Student: A lysine on a target helix stands out, held between two antibody aspartates with a leucine against its side. The target is a PqqD family protein from Blautia: MKIREGFVIREIGGEILGVATGGAAEDFHGMLVLNETAREIWNGLEAGKSEADILELIVERYDVEEETARKDMKHMIEKMKEAGILIP

The starting antibody Fv is: VH: EVHLLESGGNLVQPGGSLRLSCAASGFTSSILGMSWVRQAPGKGLEWVSGVIIVDDRTDYADAVKGRFTITRDNSKNTLYLQMNSLRAEDTAIYYCAKRSYYLLSPKLDSWGQGTLVTVSS VL: DIQMTQSPSSLSASVGDRVTITCQASQDIISDLAWYQQKPGKAPELRIYDATRLQTGVPSRFSGSGSGTDFTFTISSLQPEDIATYYCQQNHRGTVTFGPGTKVDIK

In silico complex, binder last:
């Protein structure tokens, strides 16, 4: 699975946003707001890292329990797939 | 802490116009979106209009399309709702609310106290 | 458009009772649902977002559950200050609809 072409991260006014550009902007009407750990997940997915590798990075770098991070990552991936941001 | 203050509610005749204001203050990051939500006397909540401030996307409930216009003054951190061709069914308390997000899931996490609009002969 | 229904329209319960309110969407909204509490004469206040997440500062007796089309809001032990009308709200793909509300009173 990979992030659909035309989606990029912008940092605007202290907020981290996943935004649609080009052709993606014509059929995406939502807004993806990321916290710091969600940005790490985005970056890992964009780089082709496994979910296990991303989870390890999150737990190492942030003060979060592994099971909480795993649930949050799974939830984020599910929402991105449903929104058409993340494709097979 | 975010503070929202609505103003401009008044008594107006059918076919008339009003402009509502929502002044925003006390925030530590950019406000990503704002909405107007109304509540007719003794009735439930009804979303009216919203703006995504980052890219100035606006949206309107079908009941108000073509009659209401949402605008902003960035220099004053103020949101406006221009209401034209008012009807009796537009009688309501109008709230402004801050739109924020958890991932893709929007939420209205700060609300003003509301301003009353009465449309009556 | 996505229509929202709520059940019941009103209820009365005793202090300490478990109160359950349901909300149904006309189509799959995943978890794009929030719950608001509106006390008499006051503005609404956010209680639950993303179907199950508690807003900061909200007492732990409040909870949300469900996904897809069927959602539940629960007060585990009703308190006098919980007298209010409760609204669900969907915000799936940029559309916004409130449920009709559930009025909660104390017996």

Tutor: Every structure and outcome here is a computed prediction, not an assay result. That lysine is K79. Target residues go unprefixed, H: and L: mark the heavy and light chains, and numbering is sequential along each chain. Each trial modifies the incumbent, the best design so far.

Student: Is L:D32P worth synthesizing for tighter binding?

Tutor: No, it is predicted to bind far worse. This CDR-L1 aspartate forms a salt bridge with K79, while proline makes no steady contact. The links from L:R93 to E82 and H:S30 to G13 also go, so proline's rigid backbone may disturb the wider fit.

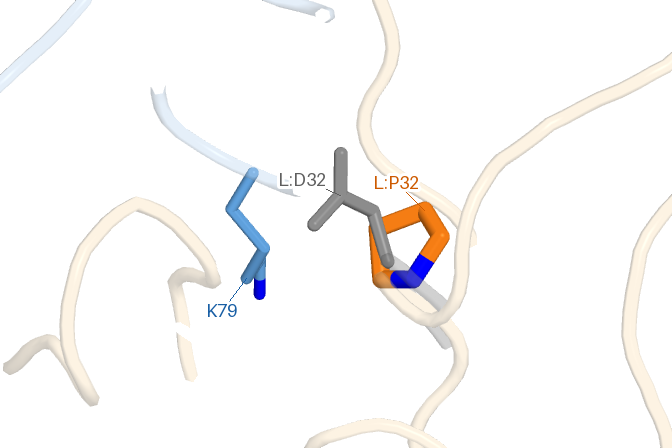
L:D32P beside K79, with the old side chain gray, the new one orange and target residues blue. Dashes in these pictures mark polar contacts in a single prediction; the description keeps to bonds found in a majority of the models.

Student: How does H:L104D with L:S31H compare?

Tutor: Its predicted binding is far weaker, with no reliable pose. H:L104 in CDR-H3 lies against F28, L32, K79 and I85, whereas L:S31 only grazes H75 and K79. Burying a charge in that largely oily patch is probably costly, though neither replacement is isolated.

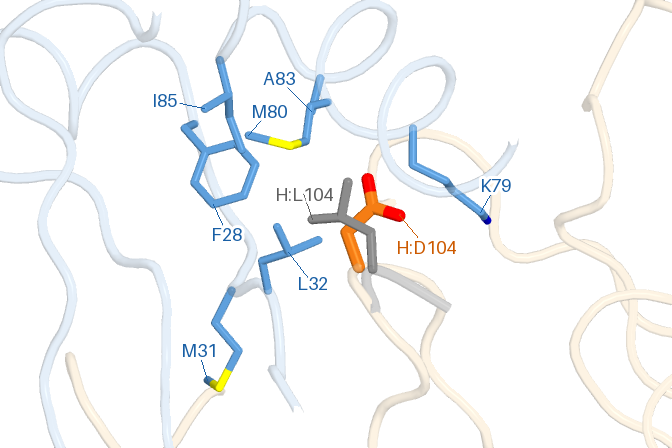
H:L104D with F28, L32, K79 and I85.

Student: Would L:S31W count as affinity-maturing?

Tutor: Yes, it matures predicted affinity and becomes the incumbent. Where the CDR-L1 serine hardly reaches, tryptophan rests on H75, E78 and K79. Its broad ring apparently outweighs losing the L:D32 salt bridge and L:R93's hydrogen bond to the E82 backbone.

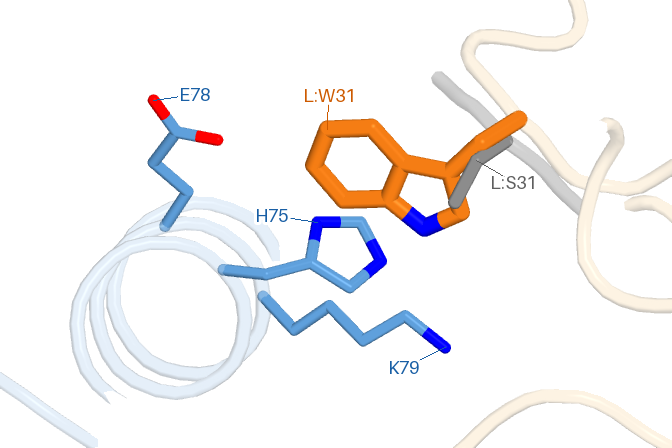
L:S31W with H75, E78 and K79.

Student: Does H:L32K with L:I30Q weaken binding?

Tutor: Yes, greatly, in a prediction that finds no convincing pose. H:L32 in CDR-H1 touches E15 and M31, and L:I30 in CDR-L1 leans on E82. Both replacements swap nonpolar packing surface for polar groups, so either could be responsible.

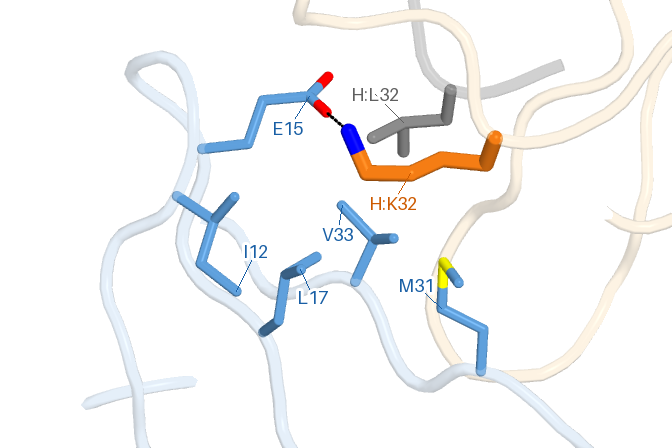
H:L32K with I12, E15, L17 and M31.

Student: Does H:Y102H reduce binding?

Tutor: Yes, predicted binding falls sharply, and the pose becomes uncertain. This tyrosine only brushes H75 and K79, which hardly explains the loss. Perhaps it supports the shape of CDR-H3.

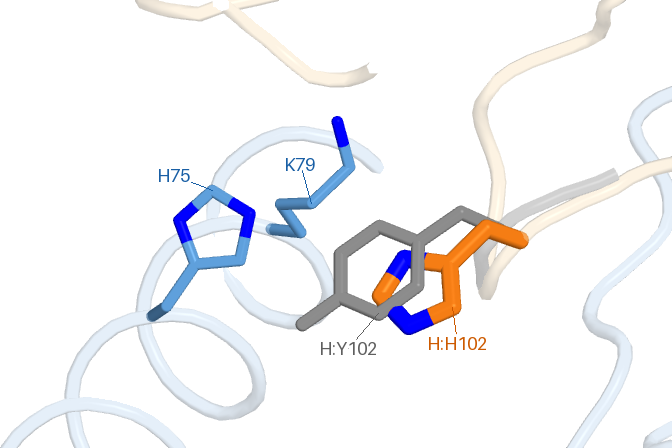
H:Y102H with H75 and K79.

Student: Is H:S105T with L:R53K worth making?

Tutor: No, it is expected to bind worse. Threonine in CDR-H3 keeps serine's hydrogen bond to K79. Lysine in CDR-L2 keeps arginine's salt bridge to D72 and adds packing on H75. Elsewhere H:L32 leaves M31, while CDR-H3 gains contact with G30 and N35. These mixed shifts offer no clear cause.

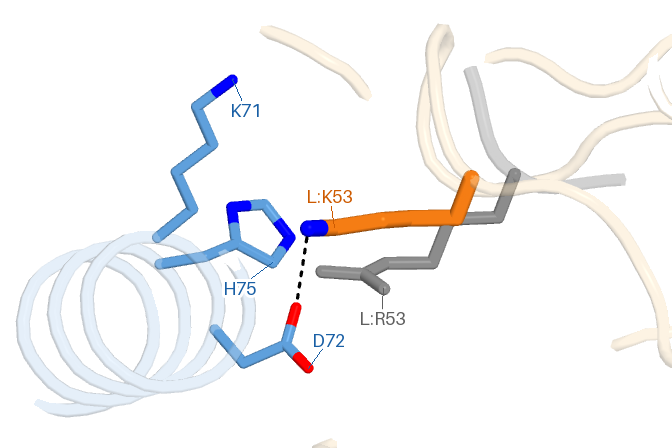
L:R53K with K71, D72 and H75.

Student: How does H:P106L compare with the incumbent?

Tutor: It is predicted to bind more tightly and takes over. Neither residue steadily touches the target, but H:I52, H:R57 and H:Y101 gain contacts with G30. Hydrogen bonds from H:S29 to E15 and H:R57 to H29 go, as does H:L104's packing on K79. Removing proline may let CDR-H3 settle differently.

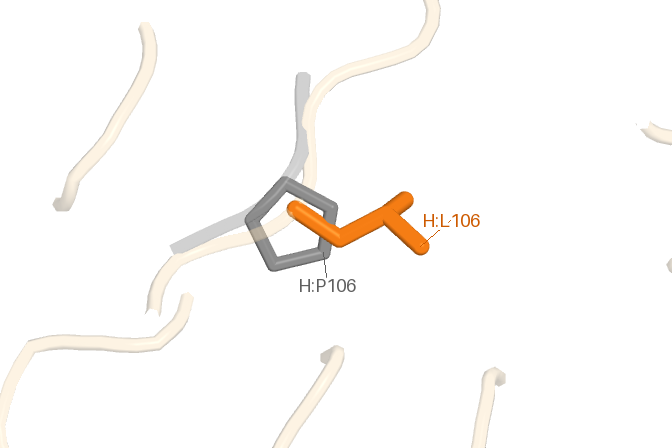
H:P106L, with no target residue near enough to draw.

Student: Is L:I30L with L:N91S affinity-maturing?

Tutor: Yes, computed affinity improves, and both are carried forward. Leucine lies on K79 and E82 just as isoleucine does, and position 91 in CDR-L3 has no steady target contact either way. H:L32 gains I12 and H:Y102 gains N35, suggesting a subtle reseating that neither replacement can claim alone.

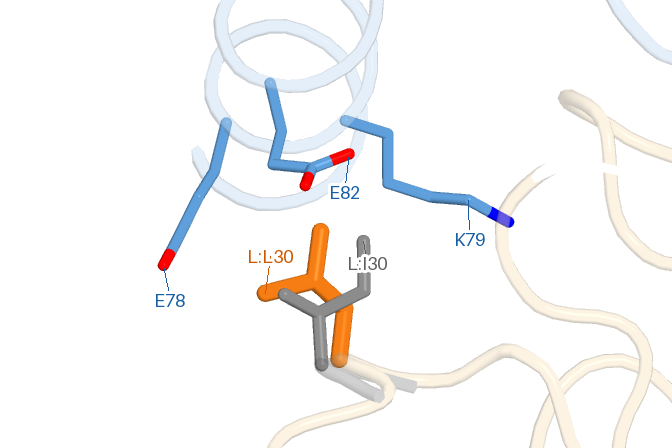
L:I30L with E78, K79 and E82.

Student: Does H:S30R with H:L32Y weaken binding?

Tutor: Yes, substantially, by prediction. Arginine loses serine's faint touch on G13. Tyrosine hydrogen-bonds to E15 and packs there, but gives up leucine's contacts with I12, L17 and M31. Contacts with G30 also go. The polar bond may be poor compensation for nonpolar packing, though arginine could contribute.

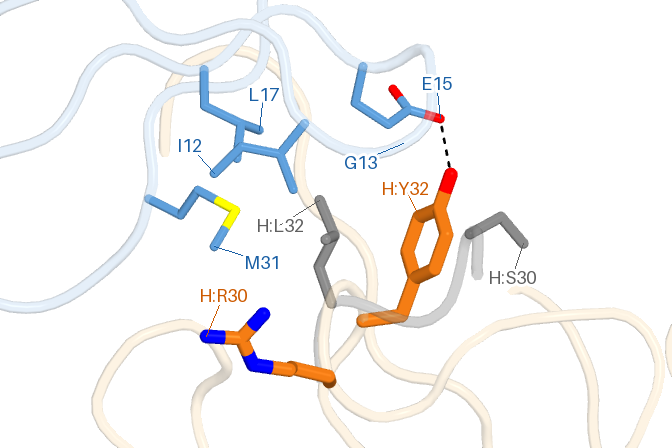
H:L32Y and H:S30R with I12, G13, E15, L17 and M31.

Student: Does H:L32Q with H:Y101M reduce binding?

Tutor: Yes, modelled binding drops steeply. Glutamine leaves the leucine's patch and just skims E15. The CDR-H3 tyrosine covers G30, M31 and V33, whereas methionine scarcely reaches the latter two. H:R57 also loses its bonds to the target backbone. Thinner packing at either position could explain it.

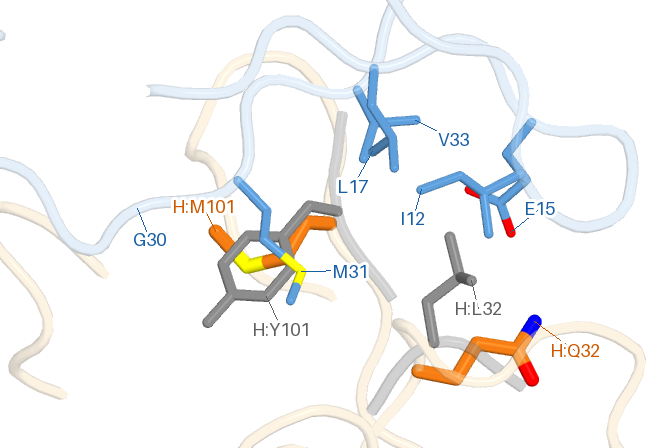
H:L32Q and H:Y101M with E15, G30, M31 and V33.

Student: Is H:L103N worth synthesizing?

Tutor: No, its predicted binding is far worse. Asparagine keeps this CDR-H3 leucine's backbone hydrogen bonds to V33 and K79, and still lies against M76 and K79. However, H:L32 and H:L104 lose packing on M31, and H:S105 releases K79. A polar amide probably pays to shed water beside M76, even with similar contacts.

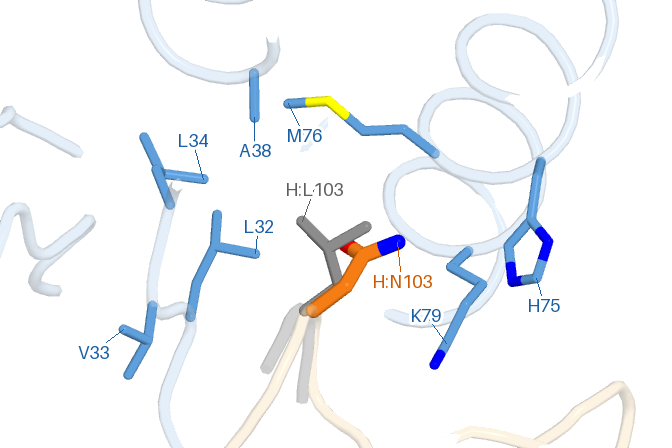
H:L103N with V33, M76 and K79.

Student: How does H:Y101T compare?

Tutor: It is predicted to bind far more weakly, without a dependable pose. Threonine is presumably too short to replace the ring across G30, M31 and V33, consistent with methionine's poor coverage there.

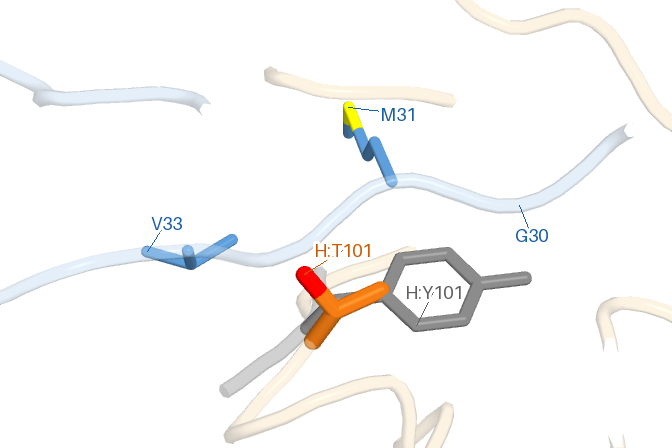
H:Y101T with G30, M31 and V33.

Student: Would L:D50N mature affinity?

Tutor: No, it badly erodes predicted affinity. The CDR-L2 aspartate hydrogen-bonds to H75 and forms a salt bridge with K79. Asparagine retains only a hydrogen bond to K79, and H:S105 loses its own. Since the shapes are so alike, the negative charge probably matters.

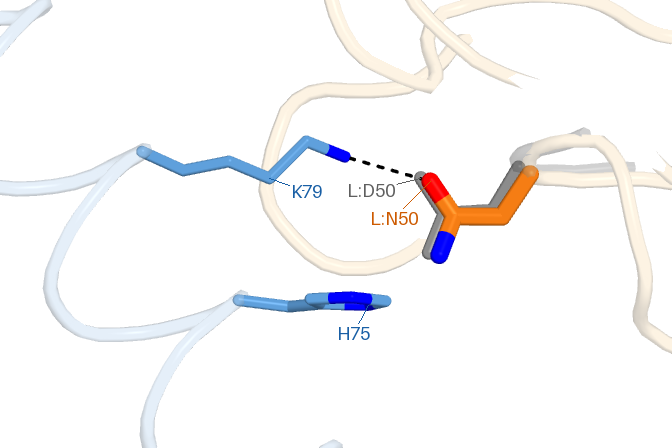
L:D50N with H75 and K79.

Student: Does H:L103K weaken binding?

Tutor: Yes, predicted binding is far weaker, and no trustworthy pose emerges. Lysine brings a positive charge where leucine meets M76 and K79. Together with asparagine's result, this suggests the spot needs a nonpolar side chain.

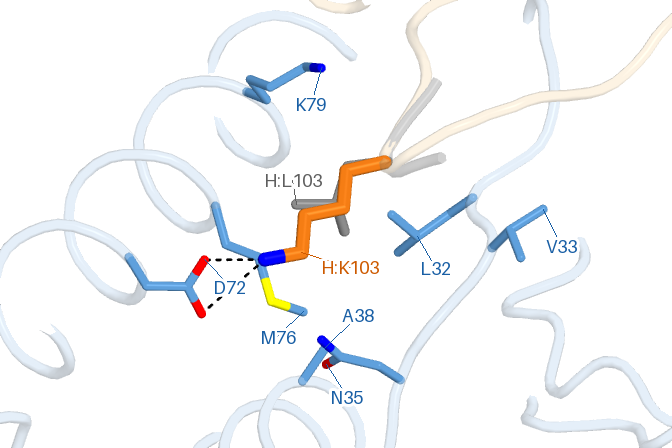
H:L103K with V33, M76 and K79.

Student: Does H:R99E with L:W31S reduce binding?

Tutor: Yes, heavily, in the prediction. Serine hydrogen-bonds to K79 but surrenders tryptophan's packing along H75, E78 and K79. That fits the earlier gain from tryptophan, although the charge reversal in CDR-H3 may also hurt, despite neither residue there steadily touching the target.

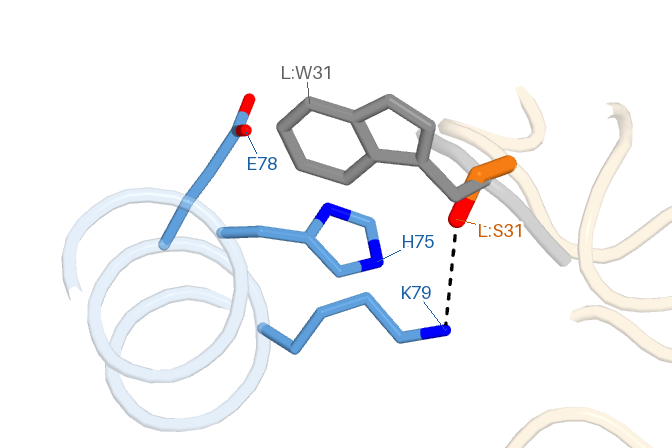
L:W31S with H75, E78 and K79.

Student: Is L:R53F worth making?

Tutor: No, it is expected to bind worse. Phenylalanine forfeits the D72 salt bridge and merely brushes D72 and H75. The lost charge is a plausible cause, though the earlier lysine pair shows that keeping the bridge is no guarantee.

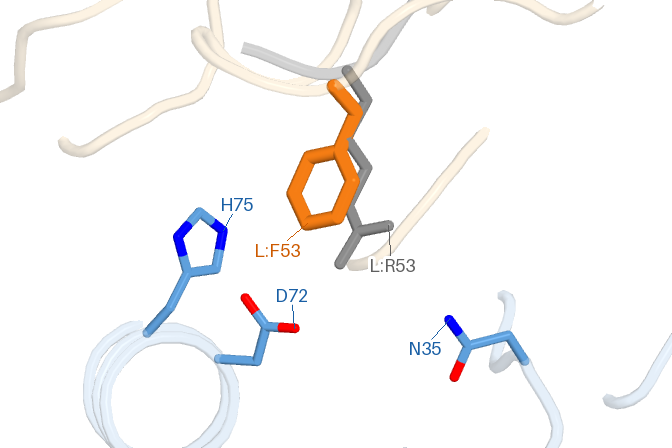
L:R53F with N35, D72 and H75.

Student: How does H:R57G with H:L104I compare?

Tutor: Its modelled binding is far weaker. Glycine removes the CDR-H2 arginine's hydrogen bonds to the F28 and G30 backbone. Isoleucine keeps L32 and picks up K79, but loses leucine's packing on F28 and M31 and its backbone bond with M31. Both loosen the hold on the same stretch, so their effects are inseparable.

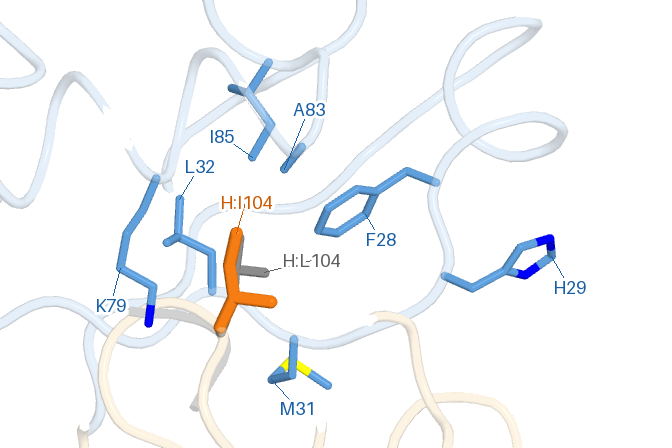
H:L104I with F28, M31, L32 and K79.

Student: Is L:D50G affinity-maturing?

Tutor: No, predicted affinity falls greatly, with no credible pose. Glycine has no side chain to offer H75 or K79. Like asparagine, it lacks the charge this position appears to need.

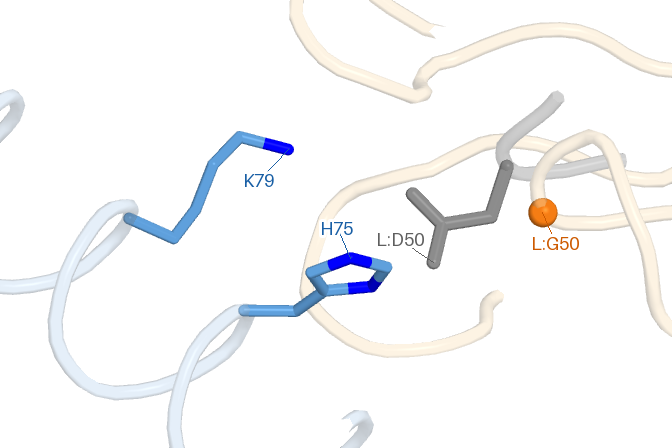
L:D50G with H75 and K79.

Student: Which design is best overall?

Tutor: The one carrying L:S31W, H:P106L, L:I30L and L:N91S. It is predicted to bind far better than the start, with a confidently modelled interface in which the L:D32 salt bridge is present again. Its sequence is: VH: EVHLLESGGNLVQPGGSLRLSCAASGFTSSILGMSWVRQAPGKGLEWVSGVIIVDDRTDYADAVKGRFTITRDNSKNTLYLQMNSLRAEDTAIYYCAKRSYYLLSLKLDSWGQGTLVTVSS VL: DIQMTQSPSSLSASVGDRVTITCQASQDILWDLAWYQQKPGKAPELRIYDATRLQTGVPSRFSGSGSGTDFTFTISSLQPEDIATYYCQQSHRGTVTFGPGTKVDIK

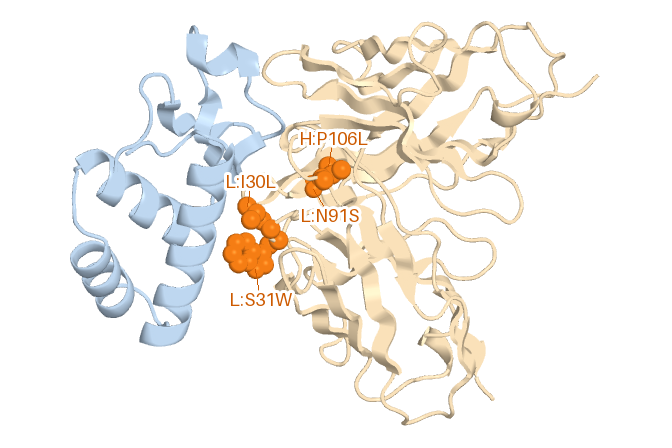
The whole final complex, with the target pale blue, the binder pale orange and side chains that differ from the start as orange spheres.

Student: So what does this target want from a binder?

Tutor: Along the helix, the predictions favor a broad aromatic at L:31 over H75, E78 and K79, flanked by complementary charges: aspartates at L:32 and L:50 for K79, and arginine at L:53 for D72. L:L30 and L:R93 meet E82 throughout the final model's light-chain edge.

On the strands and adjoining loop, they favor nonpolar packing and backbone hydrogen bonds. H:L103 pairs with V33 and rests on M76, while H:Y101 covers G30, M31 and V33. H:L104 against F28, M31 and L32, H:L32 on the I12 and L17 patch, and H:R57 on the loop backbone also look worth keeping, though that evidence comes from paired replacements. Tyrosine at H:102 and leucine in place of proline at H:106 are favored for less obvious reasons.

They disfavor polar or charged side chains in the leucine sites, shrinking the aromatics, and removing the acids around K79.